# An antibody Fv against a carrier domain-containing protein

The binder covered a helical face and the neighbouring acidic loop of a carrier domain-containing protein from Alphaproteobacteria. All structures and outcomes described here were computed, not measured.

Target sequence: MASDKGEAEITAWCVAHLAKGLRRPAEKIDPQAKFTRLGVDSAMAVYLVAELEEWLGRELAPELAFEYPTIATLARHLAGEPD

Starting design: VH: EVQLQQSGPELVKPGASVKMSCKASGYTFTSWYMHWVKQKPGQGLEWIGYINPKKGNTKYNEKFKGKATLTSDKSSSTAYMELSSLTSEDSAVYYCARLSSPFYWGQGTLVTVSA VL: DIVMTQSPATLSVTPGDRVSLSCRASQSVLAILHWYRQKSHESPRLLIKYATTLNSGIPSRFSGSGSGSDFTLSINSVEPEDVGVYYCQNYLMRTATFGSGTKLEIK

Predicted structure:
């Protein structure tokens, strides 16, 4: 129950949320681009992780977006974490 | 509705120990770290430490190592803090809290150490 | 250990004033910085999370700014209900450290 989201679903979720936050079409959010290249500042990156933990229903380390600085690497890490 | 319900006030003598509780409801207890915070009367907030209820691992502020012991019980969704070798410096309100989004605080447990 | 320094220690204001409260960290805490207000005999109430995000149910007169090591909480137009002690708190590496607080009072 706690970790039933896969890498593709997490990627799509992050794309949608950053698209809304940056006021861009989702197709303009490259999951392979670093957050800094996408225009995501430190507060937005930390807030993305905060929204992810609410959606996933489990606590995440707040600095994860700095350790995994693309949507793709972050989503892969989160999908691969053991329960 | 999420709640962190703390046990009632304690009046204790120097040298004794006290164990207080924090019962969580409205969320999956094991998915979130539980923190404890001290506040002496008229003073600021001081972090004591956390417990991860899923794994049972803890981390303490160095000031509270040997003073505070954090435990939890998954089956009752309850976190516990025991304070040992009490002195007047331990007289305070003690909060349990989730310090990540979404944030929640218990109502506090007053501990009064008096001879 | 990260030291959180708040200033001023006490701020006396008139309702309607715009005020700013300062919080400085001894090293970067990125944006993992939260602001609370505590009224007498109550648990702290979260106002701003992650430096700039207004918490649900908090009036829009509150705002936060800053990142790294220098942070500001602003109250656009102080109301009498805003009396209390304001704390900043970092959460870098799940280690919480609170500032010493700023007491806001009405003249």
């Amino acid at each position: 129950m706690a970790s039933d989201k896969g890498e593709a679903e997490i990627t799509a979720w992050c794309v949608a949320h950053l698209a809304k936050g940056l006021r861009r079409p989702a197709e303009k959010i490259d999951p392979q681009a670093k957050f800094t290249r996408l225009g995501v500042d430190s507060a937005m990156a930390v807030y993305l992780v905060a929204e992810l933990e609410e959606w996933l229903g489990r606590e995440l380390a707040p600095e994860l977006a700095f350790e995994y600085p693309t949507i793709a690497t972050l989503a892969r890490h989160l999908a691969g974490e053991p329960d | 509705e999420v709640q962190l319900q703390q046990s009632g006030p304690e009046l204790v003598k120097p040298g004794a120990s006290v164990k207080m509780s924090c019962k969580a409801s409205g969320y999956t207890f094991t998915s979130w770290y539980m923190h404890w915070v001290k506040q002496k009367p008229g003073q600021g907030l001081e972090w004591i430490g956390y417990i991860n209820p899923k794994k049972g691992n803890t981390k303490y502020n160095e000031k509270f190592k040997g003073k505070a012991t954090l435990t939890s019980d998954k089956s009752s969704s309850t976190a516990y803090m025991e304070l040992s070798s009490l002195t007047s410096e331990d007289s305070a309100v003690y909060y349990c809290a989730r310090l990540s989004s979404p944030f929640y605080w218990g109502q506090g447990t007053l501990v009064t150490v008096s001879a | 250990d990260i030291v959180m320094t708040q200033s001023p220690a006490t701020l006396s204001v008139t309702p309607g004033d715009r005020v700013s409260l300062s919080c400085r960290a001894s090293q970067s805490v990125l944006a993992i910085l939260h602001w609370y207000r505590q009224k007498s005999h109550e648990s702290p109430r979260l106002l701003i999370k992650y430096a700039t995000t207004l918490n649900s149910g908090i009036p829009s007169r509150f705002s936060g700014s800053g990142s790294g090591s220098d942070f500001t909480l602003s109250i656009n137009s102080v109301e009498p209900e805003d009396v209390g002690v304001y704390y900043c708190q970092n959460y870098l590496m799940r280690t919480a450290t609170f500032g010493s607080g700023t007491k806001l009072e009405i003249k």

H: and L: mark the binder's heavy and light chains, each numbered sequentially; unprefixed residues belong to the target. Each candidate was made from, and compared with, the best design so far, called the reference.

## CDR-L3 and the heavy-chain loops

The first candidate, L:Y91D, replaced a CDR-L3 tyrosine that hydrogen-bonded to Glu59 and lay against Pro62. Predicted binding fell sharply, and no reliable pose emerged. Aspartate probably brought repulsion near Glu59 while giving up the ring's contact with the proline.

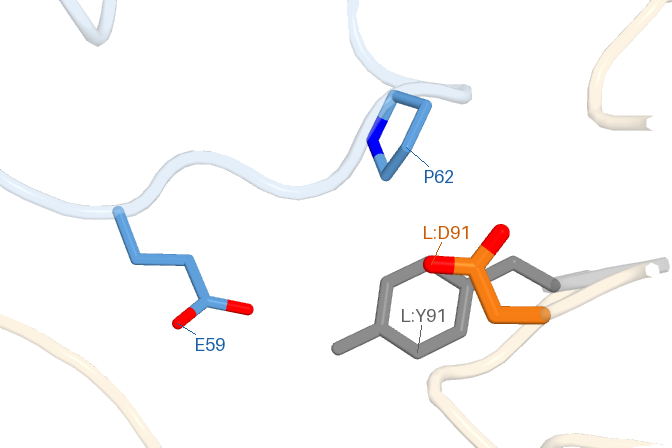
L:Y91D with Glu59 and Pro62, showing the old side chain in gray, the new in orange and target residues in blue. Each close-up shows one of several predicted models, with close polar atoms joined by dashes; the text follows the consensus of the predictions, so the two can differ.

H:S100L and H:S101R changed CDR-H3 serines that hydrogen-bonded to Glu59 and to Glu53 and Glu54, respectively. The pair was predicted to bind more weakly. Arginine formed salt bridges with Glu51 and Glu54, and leucine touched Glu53 and Glu59, but these apparently did not make up for the serines' hydrogen bonds.

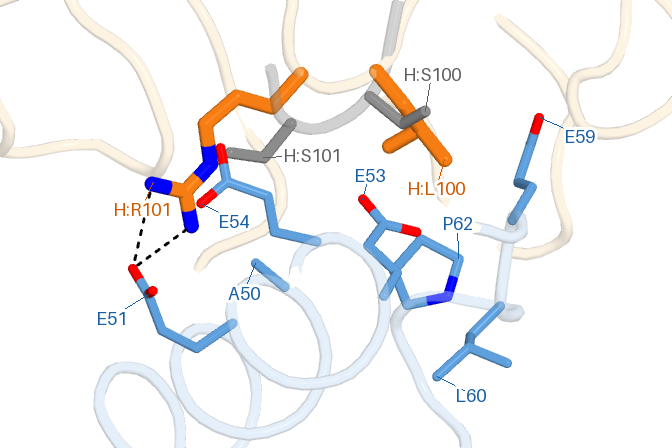
H:S100L and H:S101R among Glu51, Glu53, Glu54 and Glu59.

H:S31T altered a CDR-H1 serine that touched Arg58 and hydrogen-bonded to the backbones of Gly57 and Glu59. Predicted binding was essentially unchanged, and the reference stayed. Threonine made the same contacts, its extra methyl seemingly adding little.

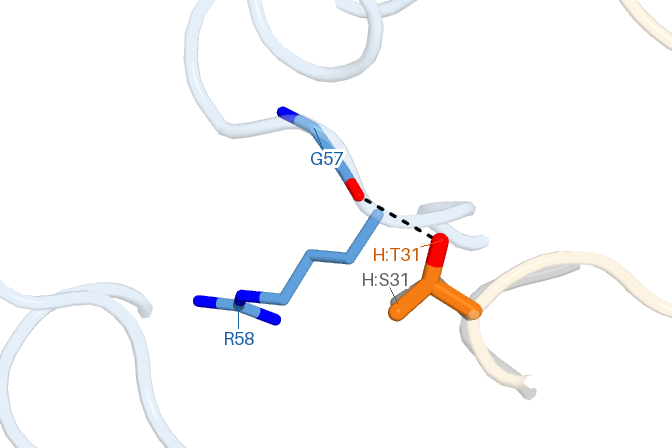
H:S31T beside Gly57 and Arg58.

H:S101F replaced the serine bonded to Glu53 and Glu54, while L:K49N changed a framework lysine that grazed Tyr47. Computed binding went up, and this candidate became the reference. Phenylalanine kept the backbone bond to Glu53 and lay across Tyr47, Ala50 and Glu54, whereas asparagine remained peripheral. H:Trp32 and H:Ser100 also gained hydrogen bonds to Glu53. Covering the helix with a ring plausibly helped, though neither mutation was tested alone.

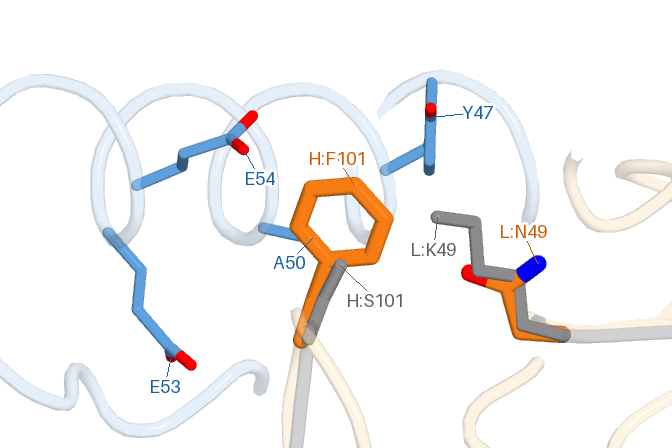
H:S101F and L:K49N near Tyr47, Ala50, Glu53 and Glu54.

H:S31N revisited the serine beside Gly57 and Arg58, and H:S100G removed the hydroxyl now bonded to Glu53 and Glu59. Predicted binding improved, so both were carried forward. Asparagine preserved the old contacts, glycine only brushed the glutamates, and H:Trp32 switched its hydrogen bond from Glu53 to the Gly57 backbone. Extra room may have let the loops settle, but the credit cannot be divided.

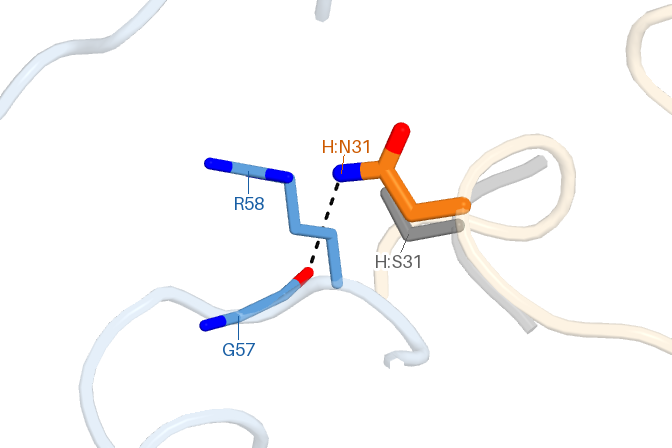
H:S31N next to Gly57 and Arg58.

H:Y33T and L:R94S both changed partners of Glu59: a CDR-H1 tyrosine that touched it and bonded to it through the backbone, and a CDR-L3 arginine that formed a salt bridge. Predicted binding was greatly reduced, with no dependable placement of the binder. Shortening both side chains probably left the glutamate poorly held.

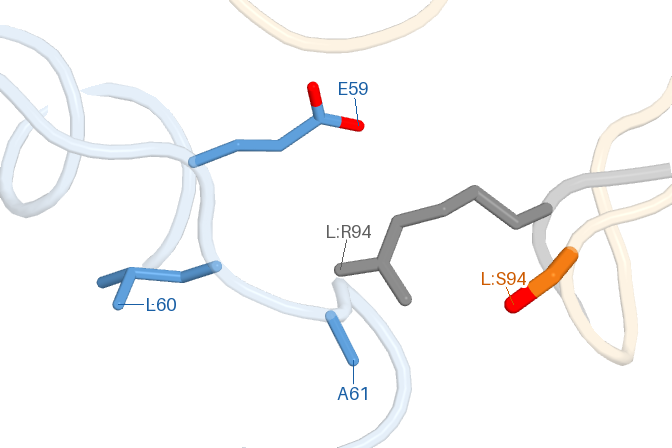
L:R94S, laid onto the earlier design's pose, with Glu59, Leu60 and Ala61.

## CDR-L1 and CDR-L2 on the helices

L:L30M changed the CDR-L1 leucine resting on Phe66, and L:Y50F took the hydroxyl from a CDR-L2 tyrosine contacting Val46, Tyr47, Ala50 and Pro62. This candidate was predicted to bind far more weakly. The binder shifted: methionine met Glu63, Phe66 and Glu67, phenylalanine moved toward Ser42 and Ala43, and H:Asn31 lost its hold on the target loop. Either mutation could have caused the move.

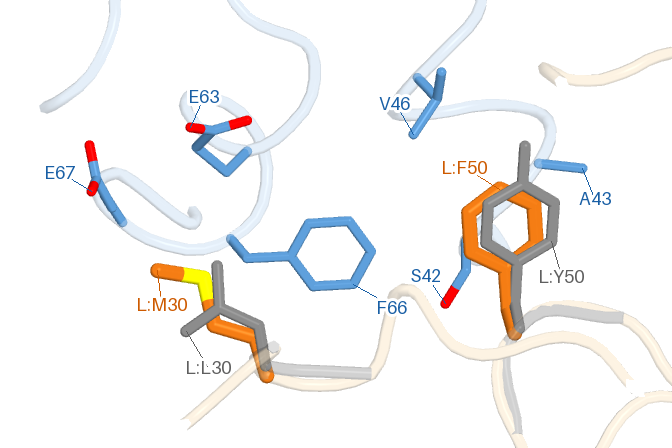
L:L30M and L:Y50F near Ala43, Val46, Glu63 and Phe66, with the old binder laid onto the new pose.

L:A31D replaced the CDR-L1 alanine sitting against Ser42 and Ala43. Computed binding dropped steeply, and the complex could not be modelled with confidence. This spot likely had neither room nor a partner for a carboxylate.

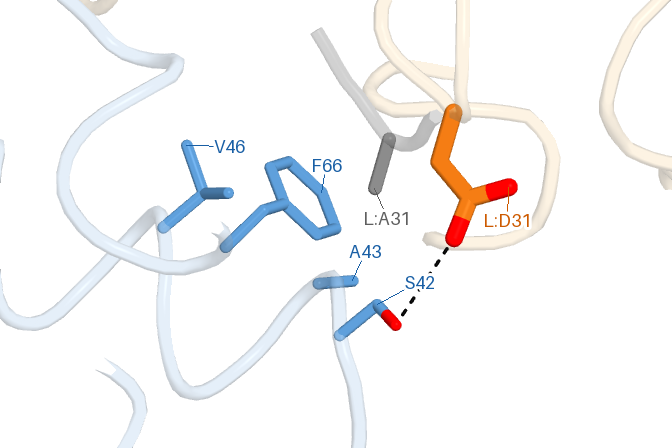
L:A31D facing Ser42, Ala43, Val46 and Phe66.

## The heavy chain around Glu53 and Glu59

H:G100L put a branched side chain where glycine had skimmed Glu53 and Glu59. Predicted binding was much weaker, and the pose became uncertain. Leucine probably crowded the glutamates, consistent with the earlier leucine-containing pair.

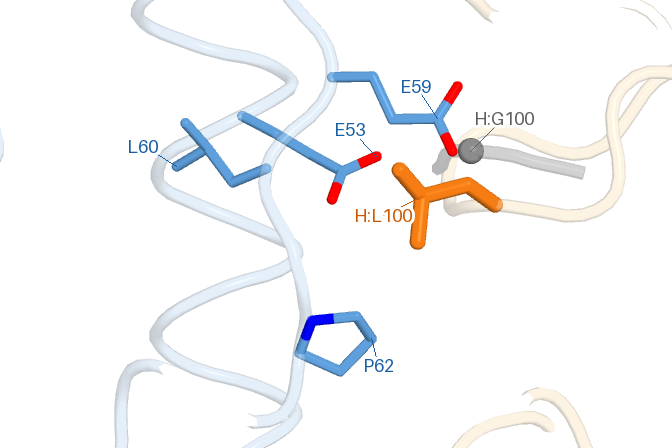
H:G100L, laid onto the earlier design's pose, with Glu53, Glu59, Leu60 and Pro62.

H:Y33L changed the tyrosine against Glu59, and H:P102S the CDR-H3 proline against Glu54. Together they lowered computed binding greatly. Leucine retained the tyrosine's contacts, but serine found no lasting partner, and the salt bridge from L:Arg94 to Glu59 disappeared. Losing that bridge or the proline's rigidity could have been responsible.

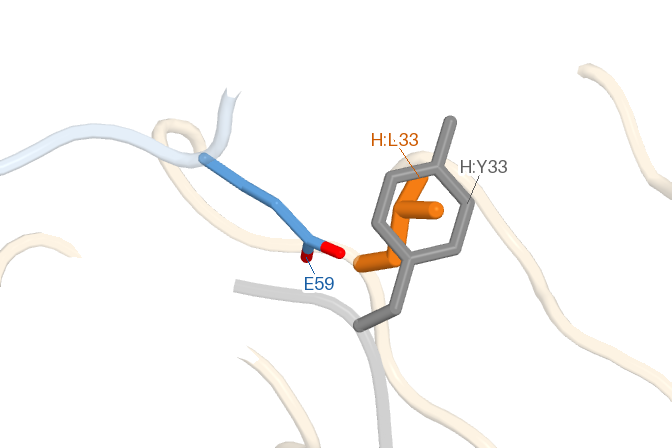
H:Y33L beside Glu59.

H:G100S restored serine at the glycine near Glu53 and Glu59, while L:T53I replaced a CDR-L2 threonine touching Tyr47. The result was a large fall in predicted binding. Serine bonded to Glu59 again and isoleucine still met Tyr47, but H:Trp32 lost its Gly57 bond and H:Phe101 lost contact with Tyr47 and Glu53. This fitted a preference for glycine, although isoleucine may have contributed.

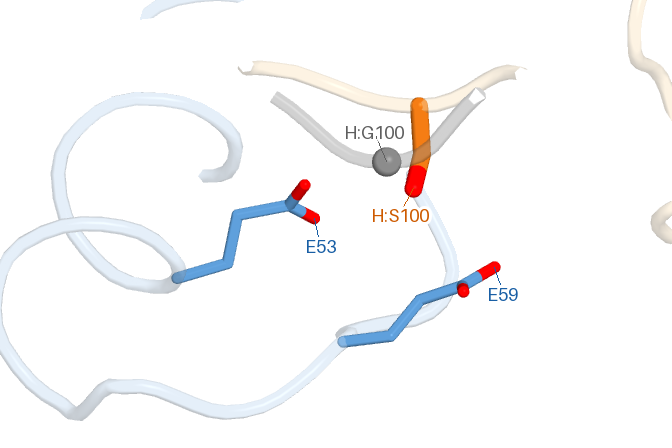
H:G100S with Glu53 and Glu59.

## Light-chain contacts with Phe66, Glu59 and Tyr47

L:L30W enlarged the leucine on Phe66. The candidate was predicted to bind much more weakly. Tryptophan still reached Phe66, but the binder moved and H:Asn31 again let go of Gly57, Arg58 and Glu59. Both replacements of this leucine came with a shift, suggesting that its shape helped seat the Fv.

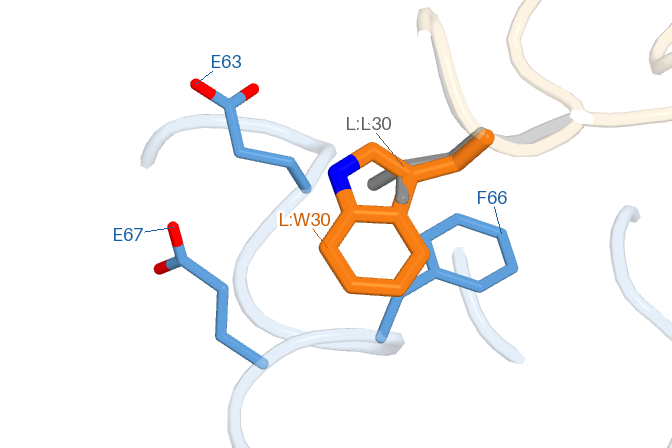
L:L30W near Glu63, Phe66 and Glu67, with the old binder laid onto the new pose.

L:R94L removed the arginine paired with Glu59. Computed binding went down. Leucine touched Glu59 and Ala61, but nonpolar contact was apparently a poor substitute for the charge.

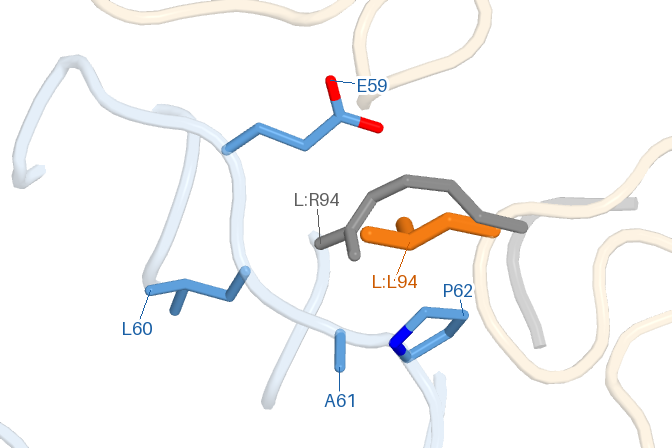
L:R94L with Glu59, Leu60, Ala61 and Pro62.

L:Y50S shrank the tyrosine spanning Val46, Tyr47, Ala50 and Pro62. This candidate was predicted to bind more tightly and became the reference. Serine touched only Val46 and Tyr47, and L:Asn49 closed in on Tyr47 as H:Phe101 left it. The contacts did not clearly explain the gain; relief of crowding was one possibility.

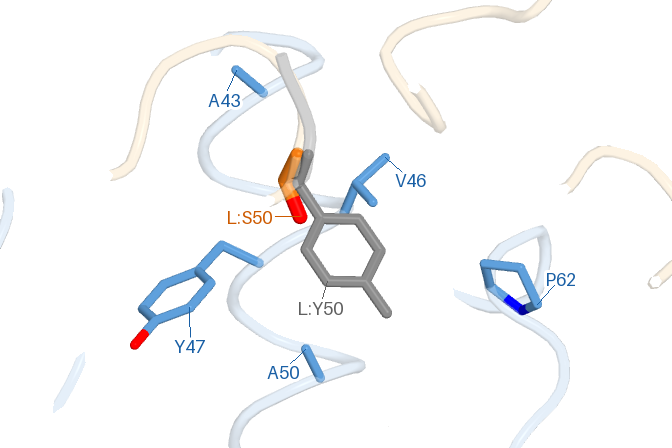
L:Y50S near Val46, Tyr47, Ala50 and Pro62.

L:R94F put an aromatic ring in place of the arginine bridging to Glu59. Predicted binding was sharply reduced. Phenylalanine contacted Glu59, Leu60 and Ala61 but, like leucine, offered no countercharge, the likely cause of the loss.

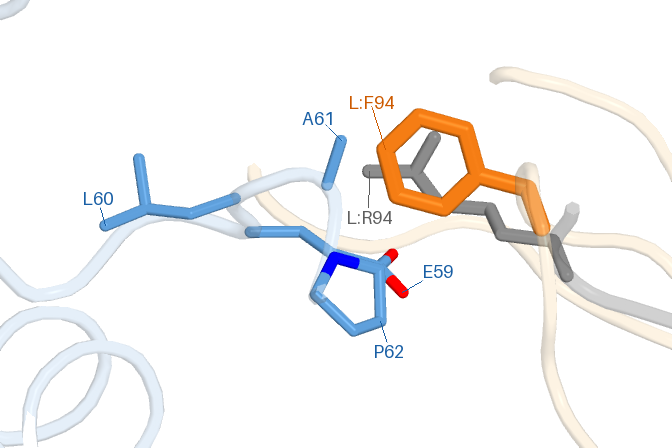
L:R94F with Glu59, Leu60, Ala61 and Pro62.

## The design and its interface

The best design overall carried H:S31N, H:S100G, H:S101F, L:K49N and L:Y50S. It was predicted to bind far more tightly than the start, with a confidently modelled interface.

Its sequence: VH: EVQLQQSGPELVKPGASVKMSCKASGYTFTNWYMHWVKQKPGQGLEWIGYINPKKGNTKYNEKFKGKATLTSDKSSSTAYMELSSLTSEDSAVYYCARLGFPFYWGQGTLVTVSA VL: DIVMTQSPATLSVTPGDRVSLSCRASQSVLAILHWYRQKSHESPRLLINSATTLNSGIPSRFSGSGSGSDFTLSINSVEPEDVGVYYCQNYLMRTATFGSGTKLEIK

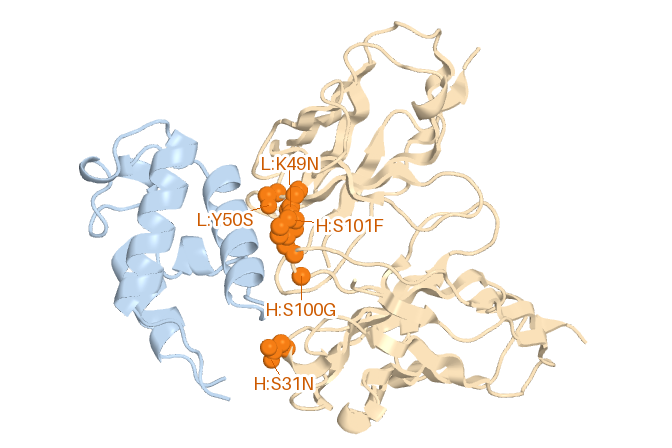
The final complex, with the target pale blue, the binder pale orange and side chains that differ from the start as orange spheres.

The predictions favored a binder organized around Glu59, with a positive charge from L:Arg94, a hydrogen bond from L:Tyr91 and backbone bonds from H:Asn31 and H:Tyr33. H:Trp32 covered the adjoining stretch from Glu53 to Glu59.

Along the helices, they favored an aromatic H:Phe101 over Ala50, Glu53 and Glu54, flanked by H:Gly100 and H:Pro102, although support for these came mostly from paired mutations. Small residues suited L:Ala31 against Ser42 and Ala43, and L:Ser50 against Val46 and Tyr47. Phe66 was best met by the medium-sized, nonpolar L:Leu30.

The predictions argued against aspartate in place of L:Tyr91 or L:Ala31, bulk in place of H:Gly100 or L:Leu30, and trading the charge of L:Arg94 for hydrophobic contact.